# Shaping a nanobody against nitrogen regulatory protein P-II

The target is bacterial nitrogen regulatory protein P-II: MKKIEAIIKPFKLDDVKDALQDIGIQGLTIFEAKGFGRQKGHTELYQGAEYVVDFLPKIKIEIIVEDQQVEAVVEAIQHAAYTGKIGDGKIFILPIDDIIRIRTKERGNNAL

The starting nanobody, numbered sequentially rather than by an antibody scheme, is: EVQLVESGGGLVQAGGSLRLSCVASGIIVERRAMAWYRQPPGNERDWVATIYREAISYADSVKGRFTVSRDNAKNTLYLQMNSLEPEDTATYYCWDQKYNIWGQGTLVTVSS

Structure prediction before any mutation:
Amino acid sequence: MKKIEAIIKPFKLDDVKDALQDIGIQGLTIFEAKGFGRQKGHTELYQGAEYVVDFLPKIKIEIIVEDQQVEAVVEAIQHAAYTGKIGDGKIFILPIDDIIRIRTKERGNNAL
Amino acid sequence: EVQLVESGGGLVQAGGSLRLSCVASGIIVERRAMAWYRQPPGNERDWVATIYREAISYADSVKGRFTVSRDNAKNTLYLQMNSLEPEDTATYYCWDQKYNIWGQGTLVTVSS
């Protein structure tokens, strides 16, 4: 079992969601975030001093998948989120020890 | 109606090669997350490989020996199996991830 986390540009969310549904991924969780990195914010001048407003809106997506699904999910996200410009984001692949469905106490793949 | 039909199985000596085919109807293979599985005699189905667009992944046990490809004009998925070993003896199935549909399988027997 793997957890897939993806940081993407907010305007790509619908494209990523559609791509994931097309490969049979029915549910995902999103988080609104702010990111700082190579994609700079803007500079403001206030009373002769510069300051940088440099956090930009991002979306974090979380999906739990079986190991054999990982490569298809990564390709779907990468293809749908791609612009070729700075700030396209990153995909993280993390091992998961177990998953427990709160309502039923089902574990592992049965809880997906 | 979606159907997957595997063929190309048979008896082969160790070190030999075989190419399996999975002809699909009711779906377009080019756009699907699809996989090959195998079921050794008396055992559970084991994942072999997954393909989605440009992304292909393999189980460690077959990496470097097996190659997945497709012919979009024939709506067909292939599994090229090289350097076959007796442990590769199994019924091989193709699988469509979105609809969770299996073919009927094709038997591969690798003799020593």
């Amino acid at each position: 079992m793997k957890k897939i986390e993806a940081i993407i540009k907010p305007f790509k969310l619908d494209d990523v969601k559609d791509a994931l549904q097309d490969i049979g991924i029915q549910g995902l969780t999103i988080f609104e975030a702010k990111g700082f990195g190579r994609q700079k914010g803007h500079t403001e001048l206030y009373q002769g001093a510069e300051y940088v407003v440099d956090f930009l809106p991002k979306i974090k997506i979380e999906i739990i998948v079986e190991d054999q699904q990982v490569e298809a999910v990564v390709e779907a996200i990468q293809h749908a989120a791609y612009t070729g410009k700075i700030g396209d984001g990153k995909i993280f692949i993390l091992p998961i020890d177990d998953i427990i469905r709160i309502r039923t106490k089902e574990r592992g793949n049965n809880a997906l | 109606e979606v159907q997957l039909v595997e063929s190309g199985g048979g008896l082969v000596q160790a070190g030999g090669s075989l190419r399996l085919s999975c002809v699909a109807s009711g779906i377009i293979v080019e756009r699907r997350a699809m996989a090959w599985y195998r079921q050794p005699p008396g055992n559970e189905r084991d994942w072999v490989a997954t393909i989605y667009r440009e992304a292909i992944s393999y189980a460690d046990s077959v990496k470097g020996r097996f190659t997945v490809s497709r012919d979009n004009a024939k709506n067909t998925l292939y599994l090229q199996m090289n350097s076959l070993e007796p442990e590769d003896t199994a019924t091989y199935y193709c699988w469509d991830q979105k609809y969770n549909i299996w073919g009927q399988g094709t038997l591969v027997t690798v003799s020593s």

All structures and outcomes here are computed predictions, and none has been tested by experiment.

## The CDR3 and CDR2 loops

Is the effect of the binder replacement Lys98Arg on predicted affinity positive, negative, or null? Essentially null. Lys98, in CDR3, lies against the target's Asp22, Ile23 and Gly24. Arginine keeps those contacts and adds a salt bridge to Asp22. Pairing charges means giving up some of their contact with water, which may cancel the benefit. The starting design remains the current lead.

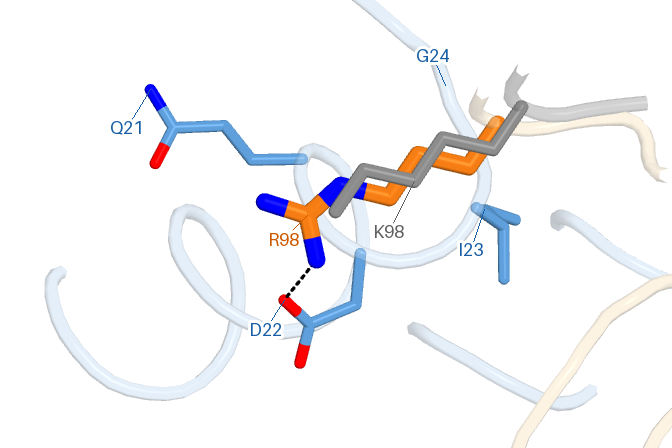
Lys98Arg, with the old side chain gray, the new one orange, and target residues Gln21, Asp22, Ile23 and Gly24 blue. These views use one predicted model apiece and draw its polar contacts as dashes; some don't hold up in repeat predictions, and the text doesn't count them.

Which direction does predicted affinity move with Tyr52Leu? Sharply downward. Tyr52, in CDR2, rests on the target's Ile23, Ala72, Glu75 and Ala76, bridging two stretches of helix. With leucine, the binder cannot be placed reliably. Leucine is hydrophobic too, but probably cannot cover this patch as a broad, flat ring does.

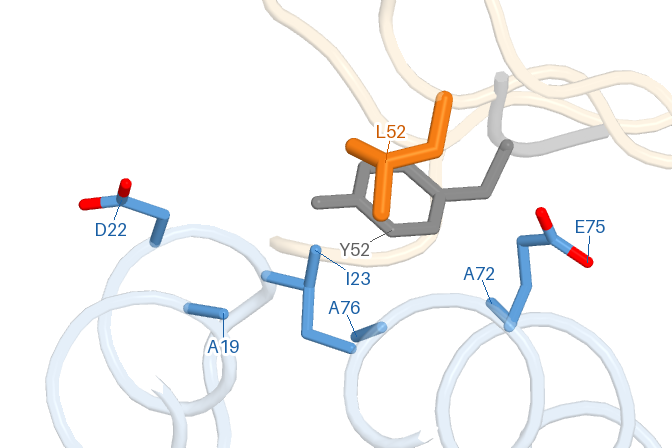
Tyr52Leu near target residues including Ile23, Ala72, Glu75 and Ala76.

After Ser57Trp, does modelled binding go down? No, it stays about level. Ser57 in CDR2 touches the target's Glu71, and tryptophan reaches Glu75 as well. Meanwhile, the binder's Tyr37 and Thr50 lose their hydrogen bonds to target Gln68, although Tyr37 now leans against it, and binder Arg53 loses its packing against Glu75. Gains and losses may offset each other, and serine stays.

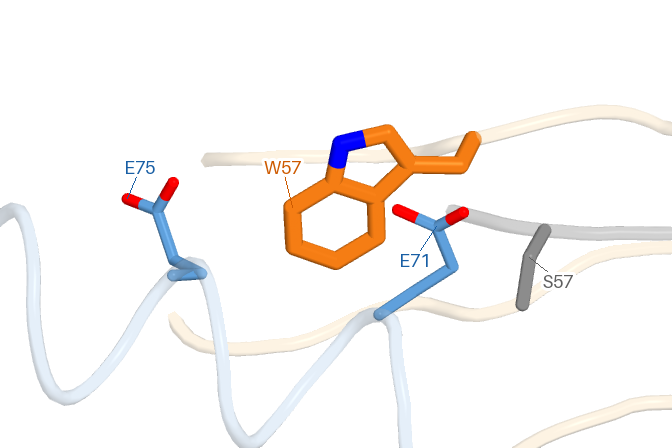
Ser57Trp beside the target's Glu71 and Glu75.

Is the predicted effect of Tyr52Leu/Ser57Asn positive, negative, or null? Strongly negative. This variant removes the ring at binder position 52 and puts a larger polar group where serine meets target Glu71. No dependable binding arrangement emerges. Tyr52Leu does comparable harm alone, so we learn only that asparagine fails to rescue it.

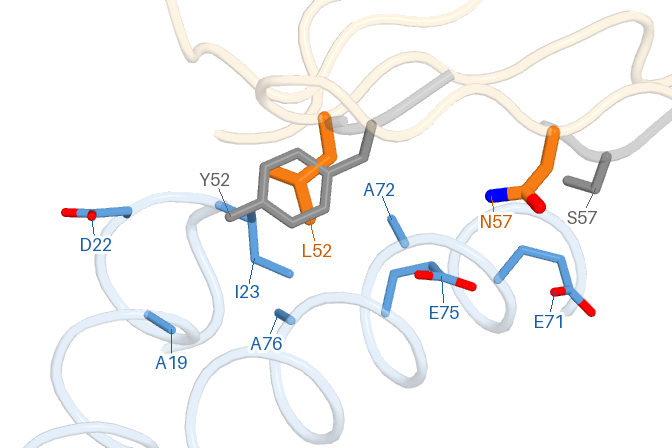
Tyr52Leu/Ser57Asn with target residues including Ile23, Glu71, Ala72 and Glu75.

Which way does computed affinity move with Tyr99Asn? Upward. Neither tyrosine nor asparagine at this CDR3 position keeps a consistent contact with the target, and the hydrogen bonds from binder Tyr37 and Thr50 to target Gln68 disappear. The contacts do not explain the gain. This variant becomes the current lead, carrying Asn99 forward.

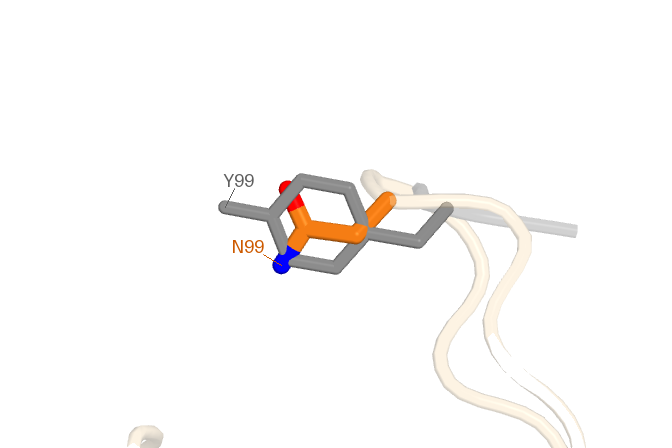
Tyr99Asn, with no target residue near enough to be drawn.

Does predicted binding weaken after Ser57Phe/Gln97Leu? Yes, greatly. In the current lead, Ser57 meets target Glu71, while Gln97 in CDR3 forms a hydrogen bond with the backbone of target Ile23. Both polar side chains become hydrophobic, and the binder's placement becomes uncertain. This variant alone cannot tell us which replacement is responsible.

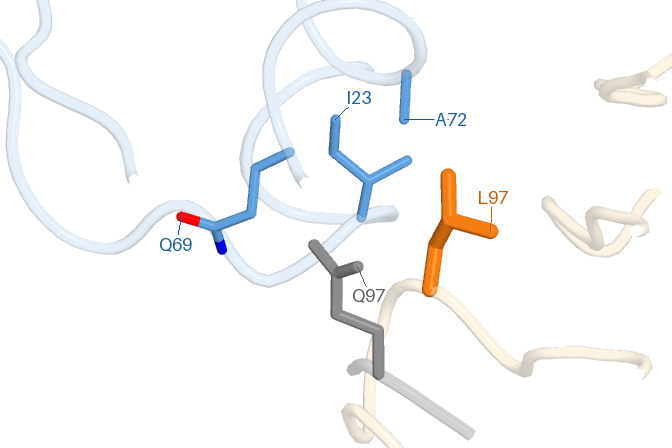
The Gln97Leu replacement near the target's Ile23, Gln69 and Ala72.

Is Tyr52Gln positive, negative, or null for expected affinity? Heavily negative. Glutamine can form hydrogen bonds, as tyrosine can, but has no aromatic face to lay over the target's Ile23, Ala72 and Ala76. No convincing complex results, which suggests that a polar tip cannot stand in for the ring.

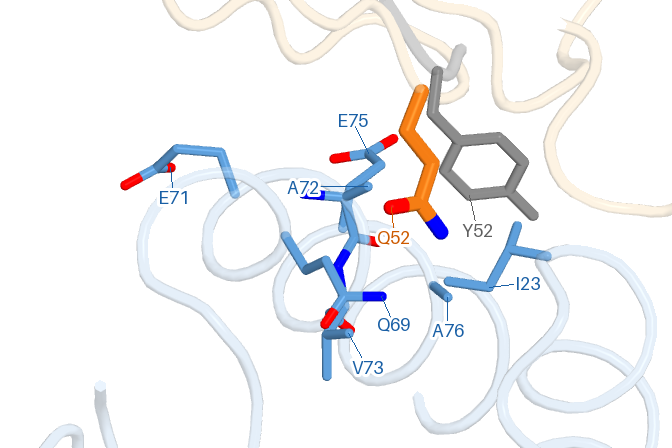
Tyr52Gln laid onto the earlier design's pose, near target residues including Ile23, Ala72, Glu75 and Ala76.

Where does predicted affinity go with Gln97Leu alone? Nowhere much; it stays put. The hydrogen bond to the backbone of target Ile23 is lost, and leucine only grazes Ile23 and Gly24. That bond appears dispensable, or perhaps a little nonpolar contact makes up for it. The current lead keeps glutamine.

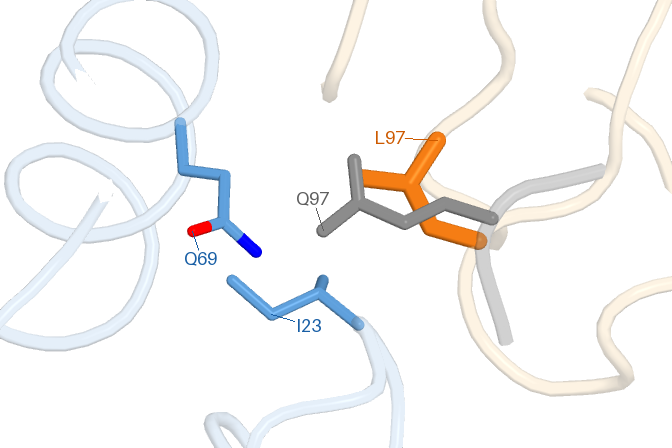
Gln97Leu beside the target's Ile23 and Gln69.

And with Ser57Phe alone, does modelled binding fall? Yes, steeply. Putting a phenyl ring where serine meets target Glu71 leaves the binder without a reliable placement, enough to account for the loss with Ser57Phe/Gln97Leu. A wholly nonpolar group may suit this acidic neighbor poorly. Size alone is a weak explanation, since the larger tryptophan, which has a polar NH, is tolerated in the starting design.

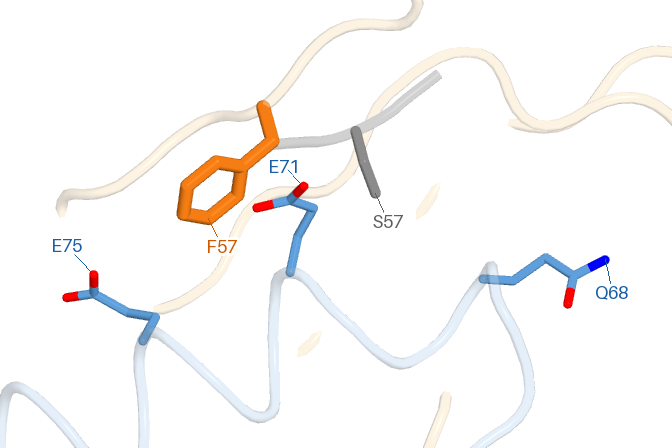
Ser57Phe with the target's Gln68, Glu71 and Glu75.

## CDR2 along the target helix

Is the computed effect of Tyr52Asp/Ser57Asn on affinity positive, negative, or null? Negative, by a wide margin. The binder finds no trustworthy position. Aspartate removes the ring and brings a negative charge to a site beside target Glu75, so lost packing and repulsion are both plausible causes. The share due to asparagine at binder position 57 cannot be separated out.

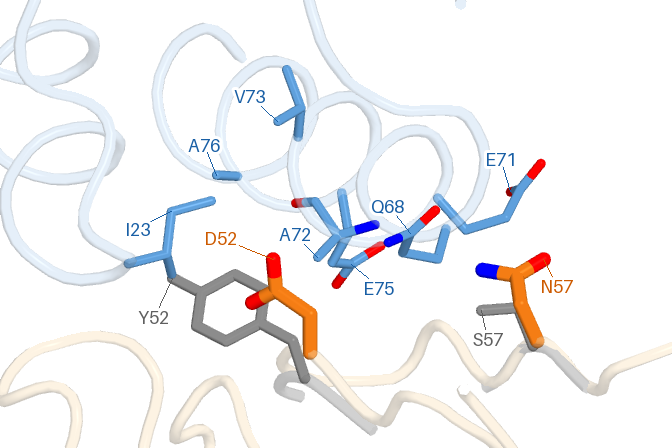
Tyr52Asp/Ser57Asn laid onto the earlier design's pose, near target residues including Ile23, Glu71, Ala72 and Glu75.

Which direction does predicted affinity take with Ser57Pro? Downward. Proline meets target Glu75 instead of Glu71, and the binder shifts. Its Trp47 moves from target Gln68 to Glu71, its Thr50 settles against Ala72, and its Tyr37 gains a hydrogen bond to the Gln68 backbone. However, binder Tyr52 and Arg53 lose their packing against Ala72 and Glu75, respectively. Proline restricts the backbone, which may force this less favorable fit.

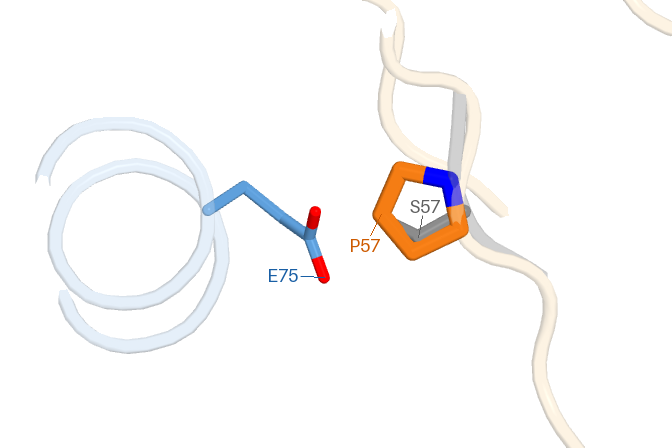
Ser57Pro near target Glu75, with the old binder laid onto the new pose.

Does expected binding drop after Thr50Val? No, it holds about level. In the current lead, Thr50 of CDR2 only brushes the target's Gln68 and Ala72. Valine has nearly the same branched shape, with a methyl in place of the hydroxyl, and sits more firmly against Gln68. The hydroxyl seems unnecessary in this setting, but with no clear gain, threonine stays.

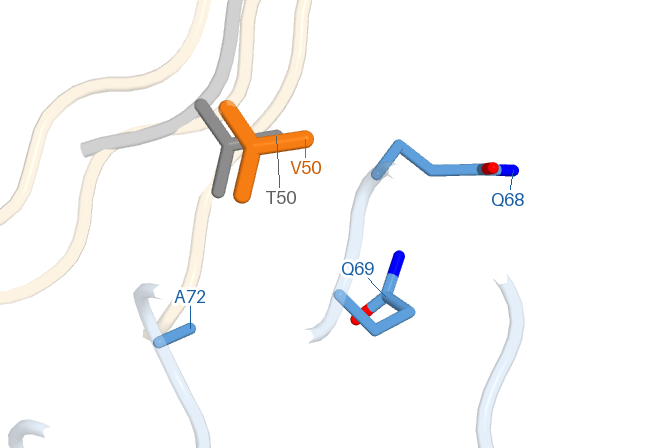
Thr50Val beside the target's Gln68, Gln69 and Ala72.

Is Thr50Ser, then, positive, negative, or null for predicted affinity? Negative. Serine keeps the hydroxyl but drops the methyl, retaining a faint contact with target Gln68 and losing the one with Ala72. Read alongside valine, this suggests that a branched shape matters more at binder position 50 than the ability to form a hydrogen bond.

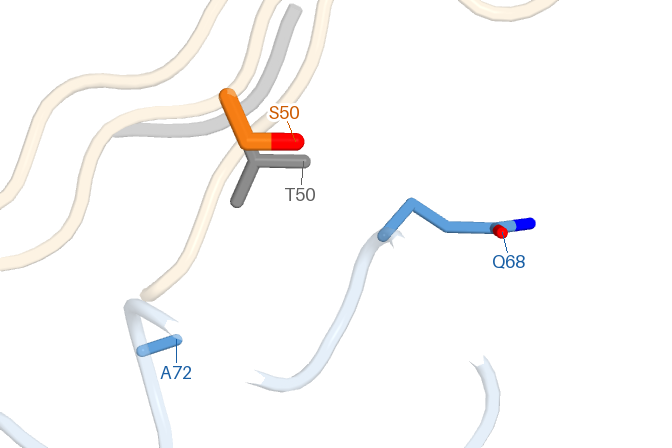
Thr50Ser beside the target's Gln68 and Ala72.

## Around the target loop and its neighboring helices

Which way does modelled affinity move with Asn100Lys? Upward. Asn100 in CDR3 has no lasting contact with the target, whereas the longer lysine just reaches target Gly24. The binder's Lys98 also regains packing against target Ile23. CDR3 may sit better, and a positive charge may suit this acidic region, although Lys100 shows no salt bridge. Lys100 joins Asn99 in the current lead.

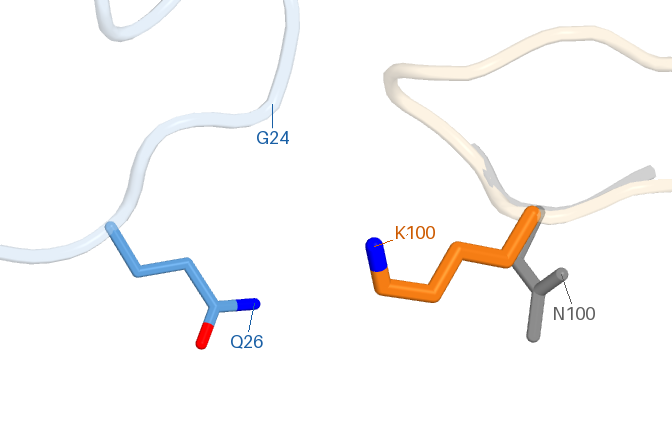
Asn100Lys near the target's Gly24 and Gln26.

After Ser57Leu, does predicted binding go down? Yes, a long way. Leucine keeps the contact with target Glu71 and adds one with Gln68, so touching more of the target is no guarantee of improvement. As with phenylalanine, a nonpolar side chain may screen polar groups from water while offering them no partner.

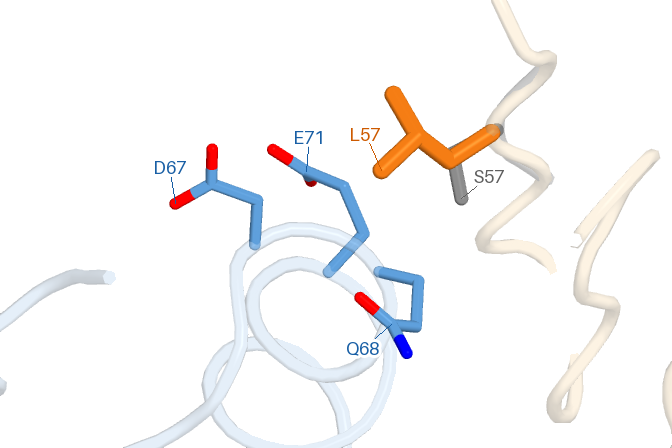
Ser57Leu with the target's Asp67, Gln68 and Glu71.

Is the effect of Arg32Asn/Gln97Met on computed affinity positive, negative, or null? Positive. Position 32 in CDR1 only skims target Asp22, before and after. At binder position 97, methionine trades the hydrogen bond to the target backbone for packing against Ile23, Ile25 and Gln69, and its flexible, nonpolar chain plausibly suits the isoleucines. Elsewhere, binder Thr50 recovers its hydrogen bond to the backbone of target Gln68, while binder Glu54 comes close to the similarly charged target Glu75. Both replacements enter the current lead, though this variant cannot divide the credit.

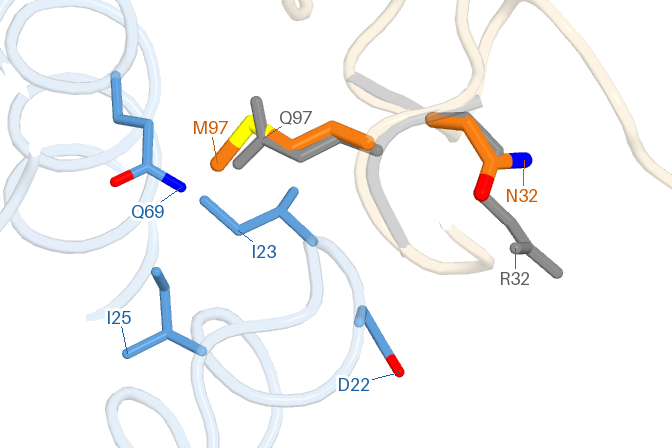
Arg32Asn/Gln97Met with the target's Asp22, Ile23, Ile25 and Gln69.

Where does predicted affinity move with the reversal Asn32Arg? It stays about where it is. Either side chain makes only glancing contact with target Asp22. Since restoring arginine changes so little, the preceding gain most likely belongs to Met97, which seems to reach a surface that branched leucine fits less well. The current lead retains Asn32.

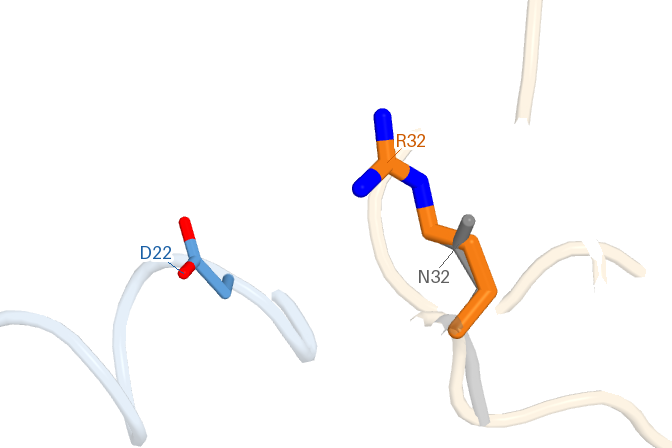
Asn32Arg beside the target's Asp22.

Does modelled binding weaken with Tyr52Arg? Yes, severely. One might expect arginine to pair with target Glu75, yet no credible binding arrangement appears. The rest of tyrosine's patch on the target, Ile23, Ala72 and Ala76, is nonpolar, and a flexible, charged chain probably covers it poorly.

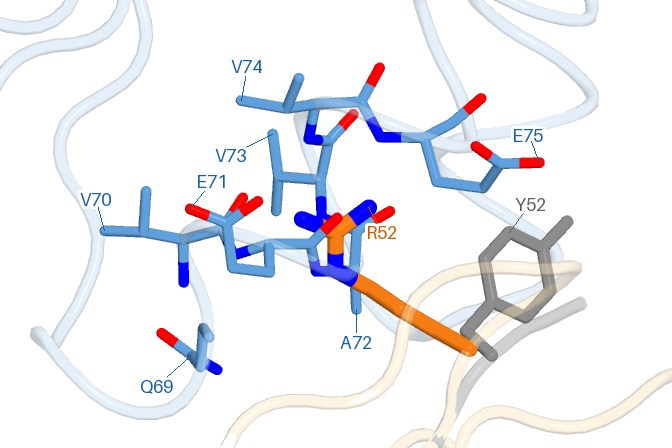
Tyr52Arg laid onto the earlier design's pose, near target residues including Glu71, Ala72 and Glu75.

Is Ala33Leu/Arg53Ser positive, negative, or null for predicted affinity? Strongly negative. In the current lead, the small Ala33 of CDR1 sits against target Ile23, while Arg53 of CDR2 forms a salt bridge with target Glu75 and a hydrogen bond with His79. The variant docks differently: leucine touches the target's Ile23, Ala72 and Glu75, and serine bonds to Glu71 instead. Crowding by leucine, loss of arginine's polar contacts, or both could be responsible, and neither replacement is kept.

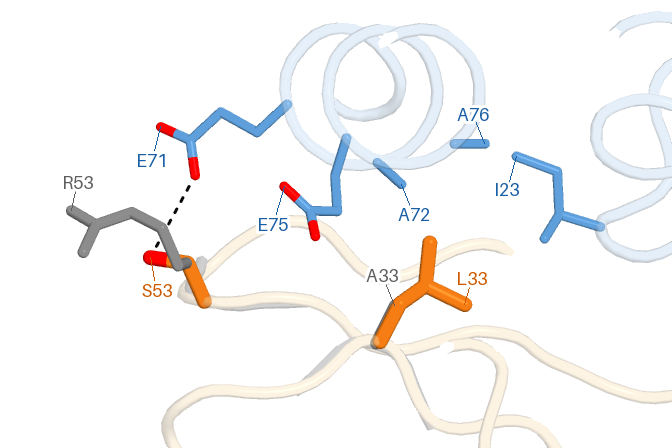
Ala33Leu/Arg53Ser with the old binder laid onto the new pose, near the target's Ile23, Glu71, Ala72, Glu75 and Ala76.

## The interface as a whole

The best design carries Arg32Asn/Gln97Met/Tyr99Asn/Asn100Lys. It is predicted to bind far better than the starting nanobody, with moderate confidence in the modelled interface.

Its sequence is: EVQLVESGGGLVQAGGSLRLSCVASGIIVERNAMAWYRQPPGNERDWVATIYREAISYADSVKGRFTVSRDNAKNTLYLQMNSLEPEDTATYYCWDMKNKIWGQGTLVTVSS

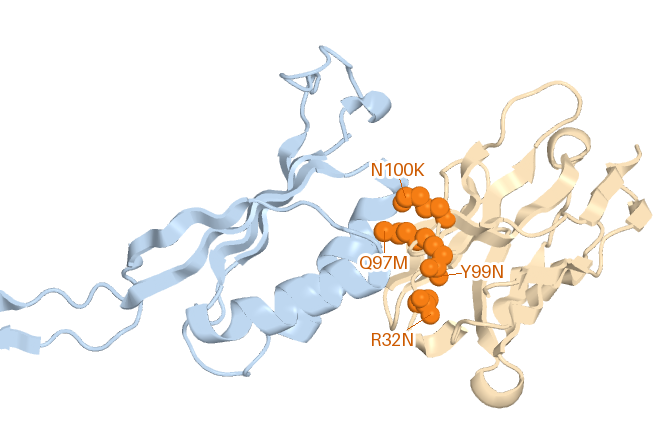
The final complex, with the target pale blue, the binder pale orange, and side chains that differ from the start as orange spheres.

So what does this target want from a binder? In CDR2, the predictions favor tyrosine at position 52, spread over the target's Ile23, Ala72, Glu75 and Ala76. Every variant that replaces it fares far worse, although no other aromatic residue is tried. They also favor a small branched side chain at binder position 50, near target Gln68, and keeping serine at 57, beside target Glu71. The binder's small Ala33 and positive Arg53 are worth preserving, though they are tested only together.

In CDR3, the predictions favor flexible, hydrophobic methionine at 97 against the target's Ile23 and Ile25, and accept lysine or arginine at 98 beside target Asp22. They also prefer asparagine at 99 and lysine at 100, despite little or no direct contact.

They argue against giving up the ring at binder position 52, trimming 50 to serine, or putting phenylalanine, leucine or proline at 57. Added hydrophobic bulk appears most useful where it can reach a hydrophobic part of the target.